User: The target is DNA polymerase V subunit UmuD from Chryseobacterium.

Target sequence: MEDGNLEIFKLDSAGSLILKPLNESLKAGGYGSFPSAALDFPDDSIDFLKLLVKDPITTFPGRISGDSLKDIGVLDGDWCLIQKGIEAKPNDIVAAIIENQFFIKRFKPKYDDNNKLQELKLNSENPDFSNFDINDETEFFLWGVVTWTFRNWRKL

Starting nanobody, numbered sequentially along its chain: QVQLVETGGGLVQPGGSLKLSCAASGSISSFLSVGWYRQAPGKQRELVATMYRTYMTTSEDSVKGRFTISRDNAKNTVYLQMNSLKPEDTAVYYCNAGKRFGSSGDYWGQGTQVTVSS

Backbone model:
């Protein structure tokens, strides 16, 4: 059995980060051009934390270890955000508890003609790692859906 | 043999709420899935919501955000909280439970009528 590859944390507080589109310089023109038309555009600010964190109470940071999702560009030491309380869809990346250990895997359900779950696989995105075939006897808990991944390039 | 009995149906105005209950004659904690289906006149029975043990739920797109499935293993009861009801929610609602993946060998209740009209 593969060891767990996901460590989960808790958000303690929330702030805001306001994003502003960087389009002023492209619209301002060059040589004594149009008076400031780009500066007349509406402010389209974005709260970056609200973009990433829909609900701080149900959103959890996670730290990823190992290479089981390498083929989709998720690497050892990457961070993720996990949203609880939303329904996982086929091909989502999920945080799951399997045999009392946390994993990050690709969600691969198969439904029958009555829309009931007929088969469930939790796949790695790396051929060197195991996939999990979840059956009636498997201790399995779908903990949450991974919404974002992040990598700190300064630490590499 | 496990029996499922639905209660809580009735007549309600649009925008109203109902809570359906499904009492099981045996332990529901051993079931892989519990859920609710509905069948409107002249239509095929369709999934409303399913809960796989205590760890995963699925629901039909037209009811997401309005209907919530839940369960109480100590009372052997499954619930469907139905909010913001619309006339198109009018149907017979059936409780469903299964011990295995797929639909083979599932248990069904007799159904309870929900009618949403002015």
């Amino acid at each position: 059995m593969e060891d767990g590859n996901l460590e989960i944390f808790k958000l303690d507080s929330a702030g805001s980060l306001i994003l502003k589109p960087l389009n002023e310089s492209l619209k301002a023109g060059g040589y004594g051009s149009f008076p400031s038309a780009a500066l007349d555009f509406p402010d389209d600010s974005i709260d970056f934390l609200k973009l990433l964190v829909k609900d701080p109470i149900t959103t959890f940071p996670g730290r990823i270890s190992g290479d089981s999702l390498k083929d989709i560009g998720v690497l050892d030491g990457d961070w993720c955000l996990i949203q609880k309380g939303i329904e996982a869809k086929p091909n989502d990346i999920v945080a799951a508890i399997i045999e009392n250990q946390f994993f990050i895997k690709r969600f691969k359900p198969k439904y029958d003609d009555n829309n009931k779950l007929q088969e469930l696989k939790l796949n790695s995105e790396n051929p060197d790692f195991s996939n999990f075939d979840i059956n009636d006897e498997t201790e399995f808990f779908l903990w949450g859906v991974v919404t974002w991944t992040f990598r700190n390039w300064r630490k590499l | 043999q496990v029996q499922l009995v639905e209660t809580g149906g009735g007549l309600v105005q649009p925008g109203g709420s109902l809570k359906l209950s499904c009492a099981a004659s045996g332990s529901i904690s051993s079931f892989l899935s519990v859920g609710w289906y509905r069948q409107a006149p002249g239509k095929q029975r369709e999934l409303v919501a399913t809960m796989y043990r205590t760890y995963m739920t699925t629901s039909e797109d037209s009811v997401k955000g309005r209907f919530t499935i839940s369960r109480d293993n100590a009372k052997n009861t499954v619930y469907l909280q139905m909010n913001s009801l619309k006339p198109e929610d009018t149907a017979v609602y059936y409780c469903n439970a299964g011990k295995r993946f797929g639909s083979s060998g599932d248990y069904w209740g007799q159904g309870t009528q929900v009618t949403v009209s002015s």

Model: All structures and binding outcomes here are computed predictions, not measurements.

User: Hypothetically, would Y52D make this nanobody worse at binding the target or better?

Model: Far worse, the predictions say. The binder's Tyr52, in CDR2, rests against target Leu117 and hydrogen-bonds to its backbone. With aspartate, no reliable binding arrangement emerges, perhaps because a short, charged side chain cannot cover a leucine as a ring does.

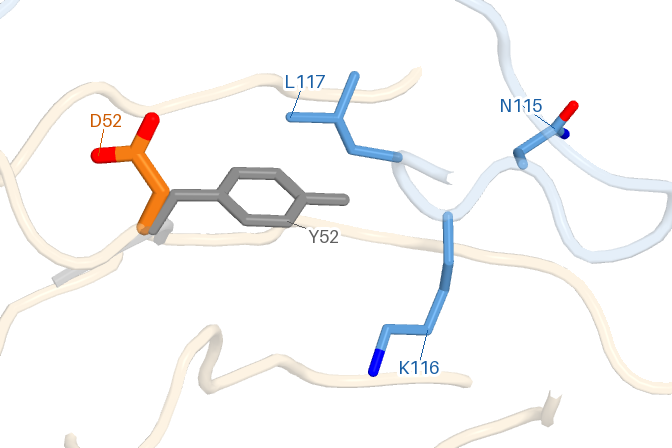
Y52D overlaid on the earlier pose near target Asn115, Lys116 and Leu117, with the old side chain gray, the new one orange and target residues blue. These views use one predicted model apiece and draw its polar contacts as dashes; some don't hold up in repeat predictions, and the text doesn't count them.

User: Is binding gained or reduced with Y55K+G98P+F101W?

Model: Predicted binding is reduced, and the pose changes. Binder residue 55 leaves target Phe141 for Glu137, Thr138 and Glu139. In CDR3, Pro98 makes no lasting contact, while residue 101 trades most of its partners for others, including target Phe107, Phe140 and Leu142. No single substitution can be blamed.

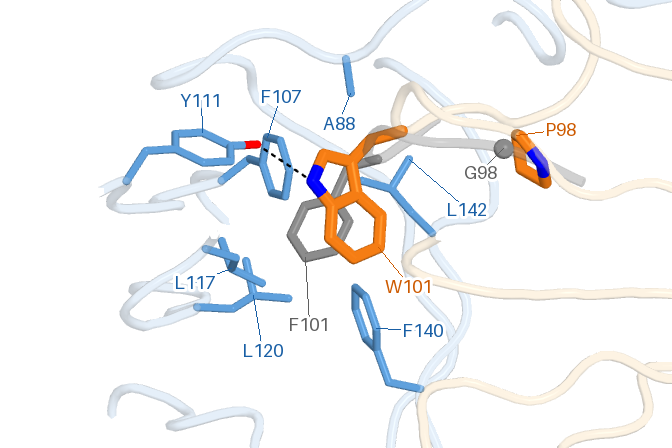
F101W and G98P, with the old binder laid onto the new pose, near target Phe107, Phe140 and Leu142.

User: Is binding impaired by S33E?

Model: Yes, severely, in the prediction. The binder's Ser33, in CDR1, hydrogen-bonds to target Lys116. Glutamate could in principle pair with that lysine, yet no convincing complex forms, suggesting there is too little room.

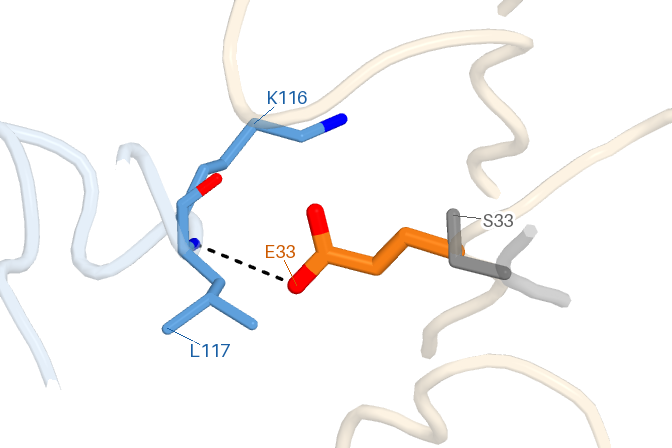
S33E beside target Lys116 and Leu117.

User: Would G98Y strengthen how the binder grips the target?

Model: No, it greatly weakens the modelled grip. The binder's Gly98 only grazes target Lys116, and tyrosine leaves the placement uncertain. A bulky ring may crowd or reshape CDR3.

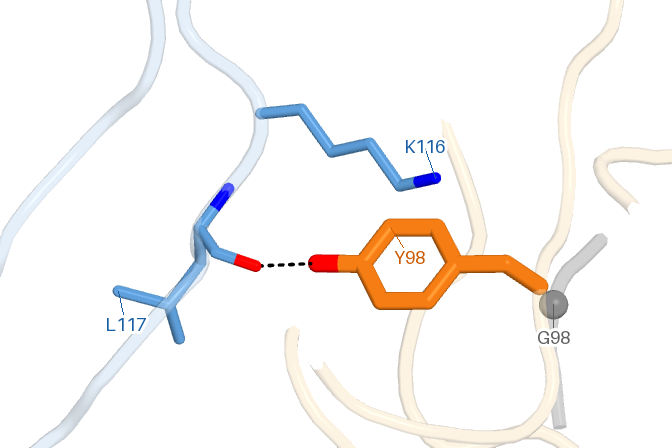
G98Y near target Lys116 and Leu117.

User: Comment on whether D106E favours or disfavours binding.

Model: It disfavours predicted binding. This CDR3 residue keeps its salt bridge to target Lys116, but binder Thr58 shifts from target Glu87 to Tyr111. The longer acid may preserve the charge pair by nudging the binder aside.

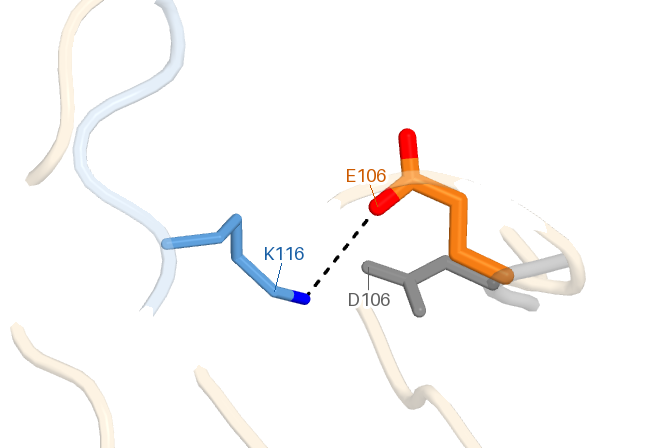
D106E with target Lys116.

User: Would S33T make binding worse or better?

Model: Worse, as modelled. Threonine keeps the hydrogen bond to target Lys116 and presses against it, but binder Tyr37 loses its packing there, and binder Tyr52 leaves target Leu117 for Phe140. Even an added methyl group seems to disturb the neighbours.

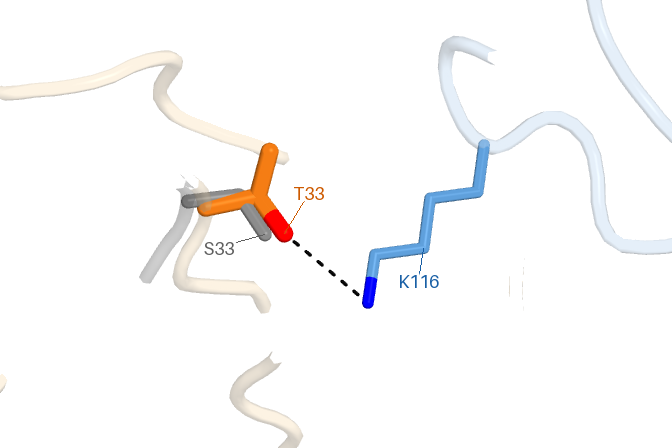
S33T beside target Lys116.

User: Is binding gained or reduced with Y52K?

Model: Sharply reduced, by prediction. The ring that lay against target Leu117 is gone, and no dependable pose remains. Both charges have now fared badly here, which suggests a need for an uncharged ring.

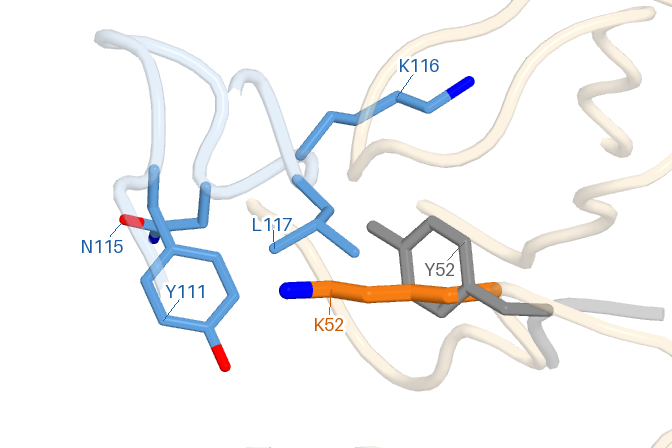
Y52K overlaid on the earlier pose near target Tyr111, Asn115, Lys116 and Leu117.

User: Is binding impaired by F101P?

Model: Yes, it is predicted to be. The binder's Phe101 lies across target Leu117 through Leu120, plus Ile134 and Asn135, and its backbone hydrogen-bonds to target Asp136. Proline touches only target Gln118. Its compact ring and missing backbone NH plausibly explain the losses.

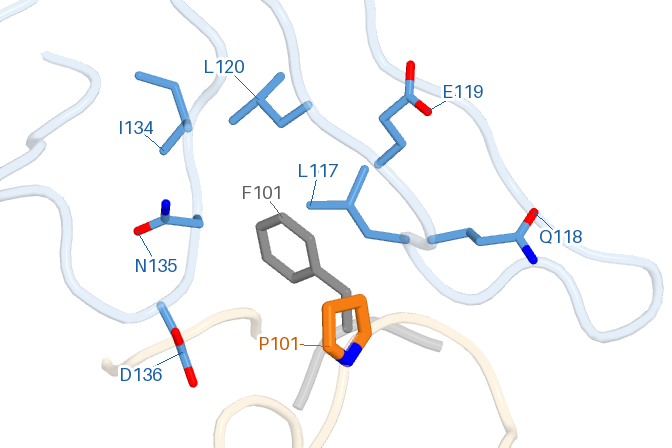
F101P among target Leu117, Gln118, Leu120 and Asp136.

User: Would F101M strengthen the grip?

Model: Yes, it strengthens predicted binding, and this variant replaces the starting design as the running best. Methionine keeps contact with target Leu117, Gln118, Glu119 and Asp136. Binder Arg53 exchanges its bond to target Asp136 for the backbones of Asn135 and Thr138, and reaches Phe140. Although methionine touches less than phenylalanine, its flexibility may let CDR2 settle better.

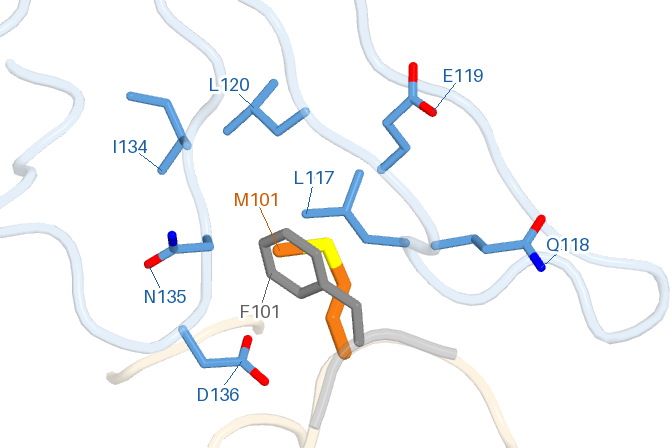
F101M among target Leu117, Gln118, Glu119 and Asp136.

User: Does R53K favour or disfavour binding?

Model: It disfavours computed binding relative to the running best. Lysine bonds to the target backbone at Asp136 and Thr138, but gives up arginine's contacts with Asn135 and Phe140. Binder Tyr55 also loses hold of target Leu142, which may add to the cost.

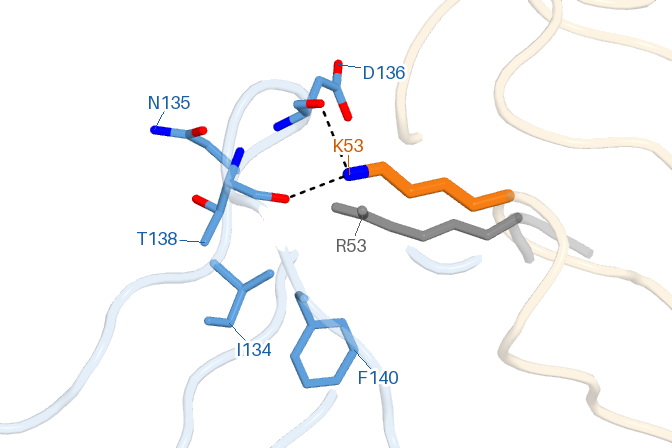
R53K near target Asn135, Asp136, Thr138 and Phe140.

User: Hypothetically, would Y52H make binding worse or better?

Model: Worse, according to the prediction. Histidine still leans on target Leu117, but binder Met101 slips off that leucine, and binder Tyr55 loses its bond to the backbone of target Leu142. The smaller, more polar ring appears to be only a partial stand-in for tyrosine.

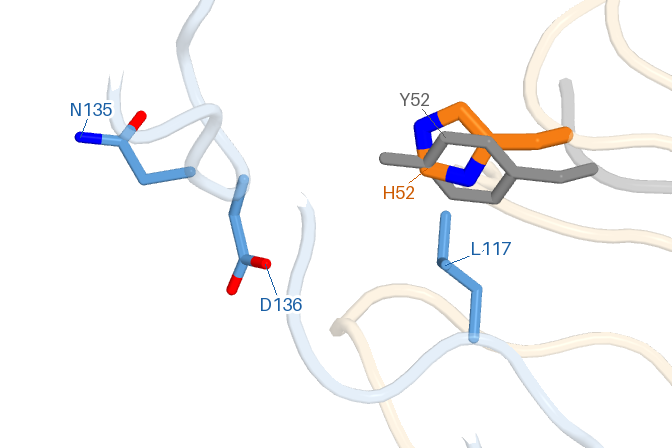
Y52H with target Leu117, Asn135 and Asp136.

User: Is binding gained or reduced with A97D?

Model: Expected binding is greatly reduced, with no trustworthy pose. The binder's Ala97 scarcely meets target Lys116, so contacts do not explain this. A charge at the base of CDR3 might upset the loop's shape.

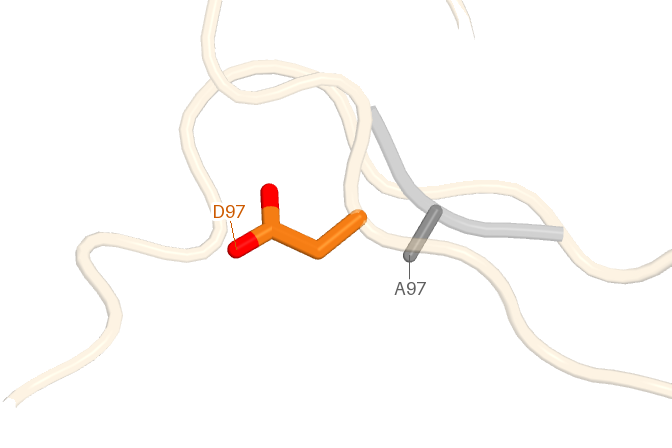
A97D, with no target residue close enough to be drawn.

User: Is binding impaired by R53L+Y55H+D106E?

Model: Yes, heavily, as modelled, and no clear docking arrangement survives. Leucine cannot make binder Arg53's side-chain hydrogen bonds, and histidine may not reproduce binder Tyr55's hold on target Phe140 through Leu142. D106E was already unfavourable alone, but this step cannot apportion the damage.

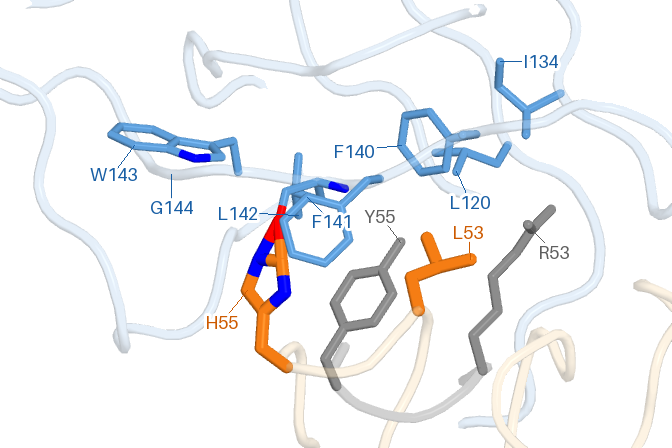
Y55H and R53L near target Phe140, Phe141 and Leu142.

User: Would R53K+T57R+T58I strengthen the grip?

Model: Yes, it strengthens modelled binding, and all three substitutions join F101M in the running best. Where binder Thr57 merely brushed target Glu87, Arg57 lies against Glu87, Tyr111 and Asn115, bonding to the backbone of the last. Binder Lys53 bonds to the target backbone at Asn135, Asp136 and Thr138, and binder residue 58 now holds Glu87 through a backbone hydrogen bond instead of packing. R53K alone was unfavourable, so the gain probably depends on one or both companions.

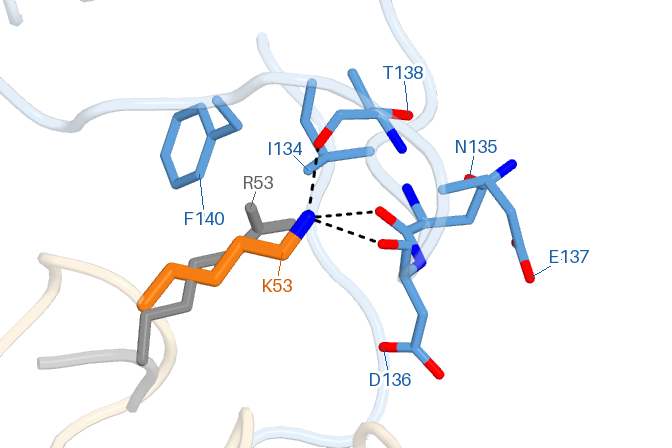
R53K beside target Asn135, Asp136 and Thr138.

User: Comment on whether S104T favours or disfavours binding.

Model: It does neither: predicted binding is about the same, and the substitution is not kept. Neither side chain at this CDR3 position touches the target consistently, which probably explains the indifference.

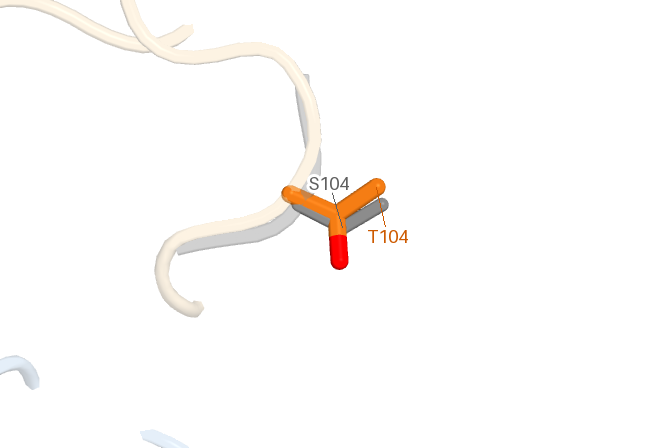
S104T, with no target residue near enough to show.

User: Would R57K make binding worse or better?

Model: Far worse, in the prediction. Lysine retains contact with target Tyr111 but loses Glu87 and Asn115, while binder Leu32 and Tyr52 lose contacts with target Asp136. Positive charge alone seems insufficient, and arginine's broad, flat, hydrogen-bonding tip probably matters.

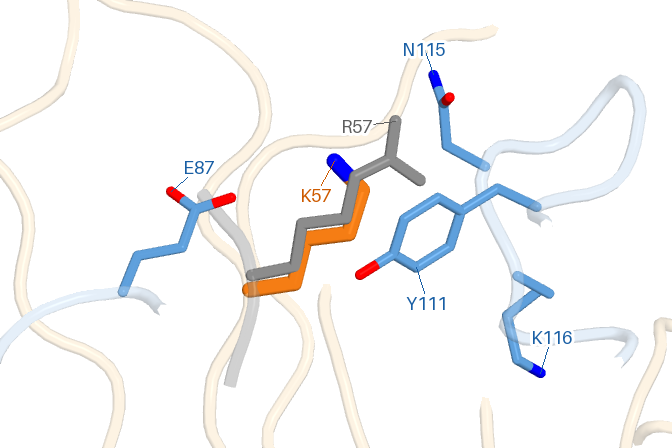
R57K among target Glu87, Tyr111 and Asn115.

User: Is binding gained or reduced with G98A?

Model: Gained, as computed, so G98A enters the running best. Glycine hardly touched target Lys116, and alanine has no persistent contact either. Elsewhere, binder Tyr52 gains target Leu120 and the Asp136 backbone, and binder Met56 reaches target Ile86, though binder Asn96 and Ser103 lose hydrogen bonds. The benefit looks indirect: a methyl group may steady CDR3 where tyrosine was too large.

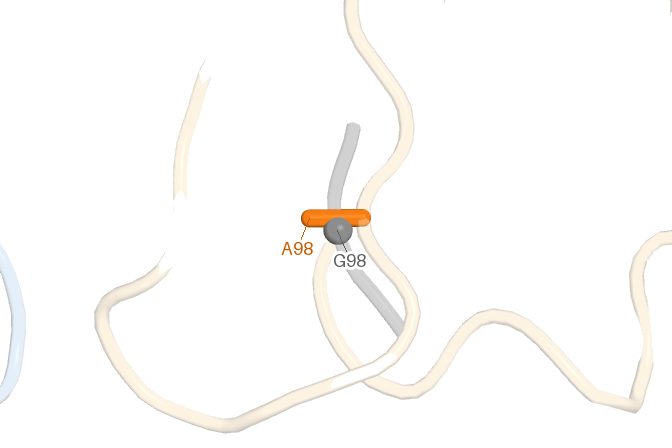
G98A, with no target residue within drawing range.

User: Is binding impaired by L32R+Y55Q+G102K?

Model: Yes, predicted binding falls steeply, leaving no credible pose. In the running best, Leu32 touches target Asp136, Tyr55 nestles among target Phe107, Leu117 and Leu142, and Gly102 pairs backbone to backbone with Leu117. Losing the aromatic ring or crowding that pairing could each hurt, but their effects are not separated.

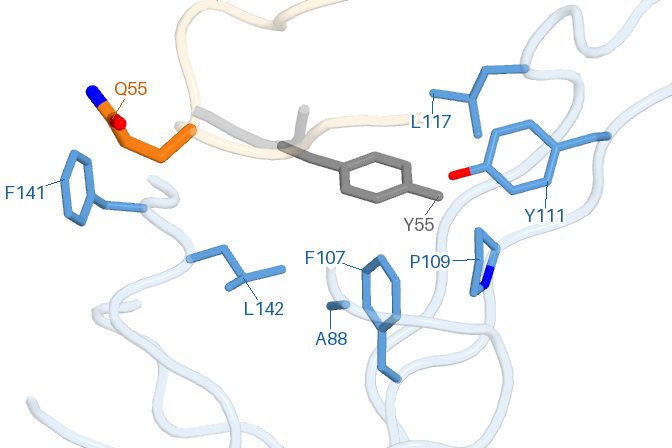
Y55Q near target Phe107, Tyr111, Leu117 and Leu142.

User: Which design is best overall?

Model: The one carrying R53K+T57R+T58I+G98A+F101M. It is predicted to bind far better than the starting nanobody, with a confidently modelled interface.

Its sequence: QVQLVETGGGLVQPGGSLKLSCAASGSISSFLSVGWYRQAPGKQRELVATMYKTYMRISEDSVKGRFTISRDNAKNTVYLQMNSLKPEDTAVYYCNAAKRMGSSGDYWGQGTQVTVSS

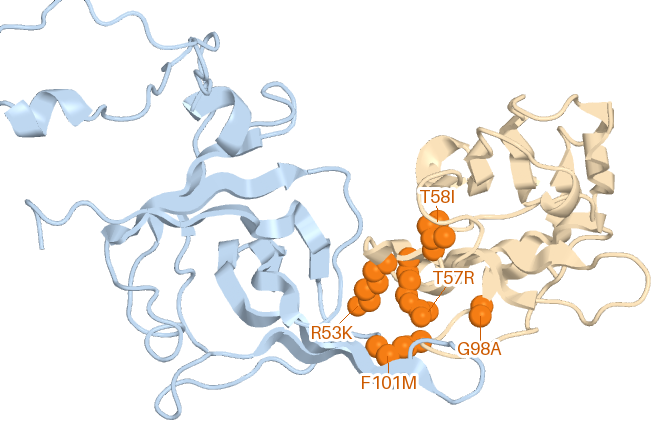
The final complex, with the target pale blue, the binder pale orange and side chains that differ from the start as orange spheres.

User: What does this target want from a binder?

Model: The predictions favour an interface carried by CDR2 and CDR3, combining hydrophobic cover around target Leu117 with hydrogen bonds to the target's backbone.

In CDR2, they favour tyrosine at 52, covering target Leu117 and Leu120, and arginine at 57, spanning target Glu87, Tyr111 and Asn115. Binder position 53 suits a long hydrogen-bond donor facing the target loop from Asn135 to Thr138, with lysine favoured only alongside Arg57 and Ile58. Binder Tyr55 fills a hydrophobic patch, though it was never changed alone.

In CDR3, they favour small alanine at 98 and flexible, nonpolar methionine at 101, with Gly102 retained for its backbone pairing.

They disfavour charge or histidine at binder position 52, aspartate at 97, a bulky ring at 98 and proline at 101. Even the conservative substitutions S33T, D106E and R57K weaken predicted binding, so side-chain length and shape appear to matter as well as charge.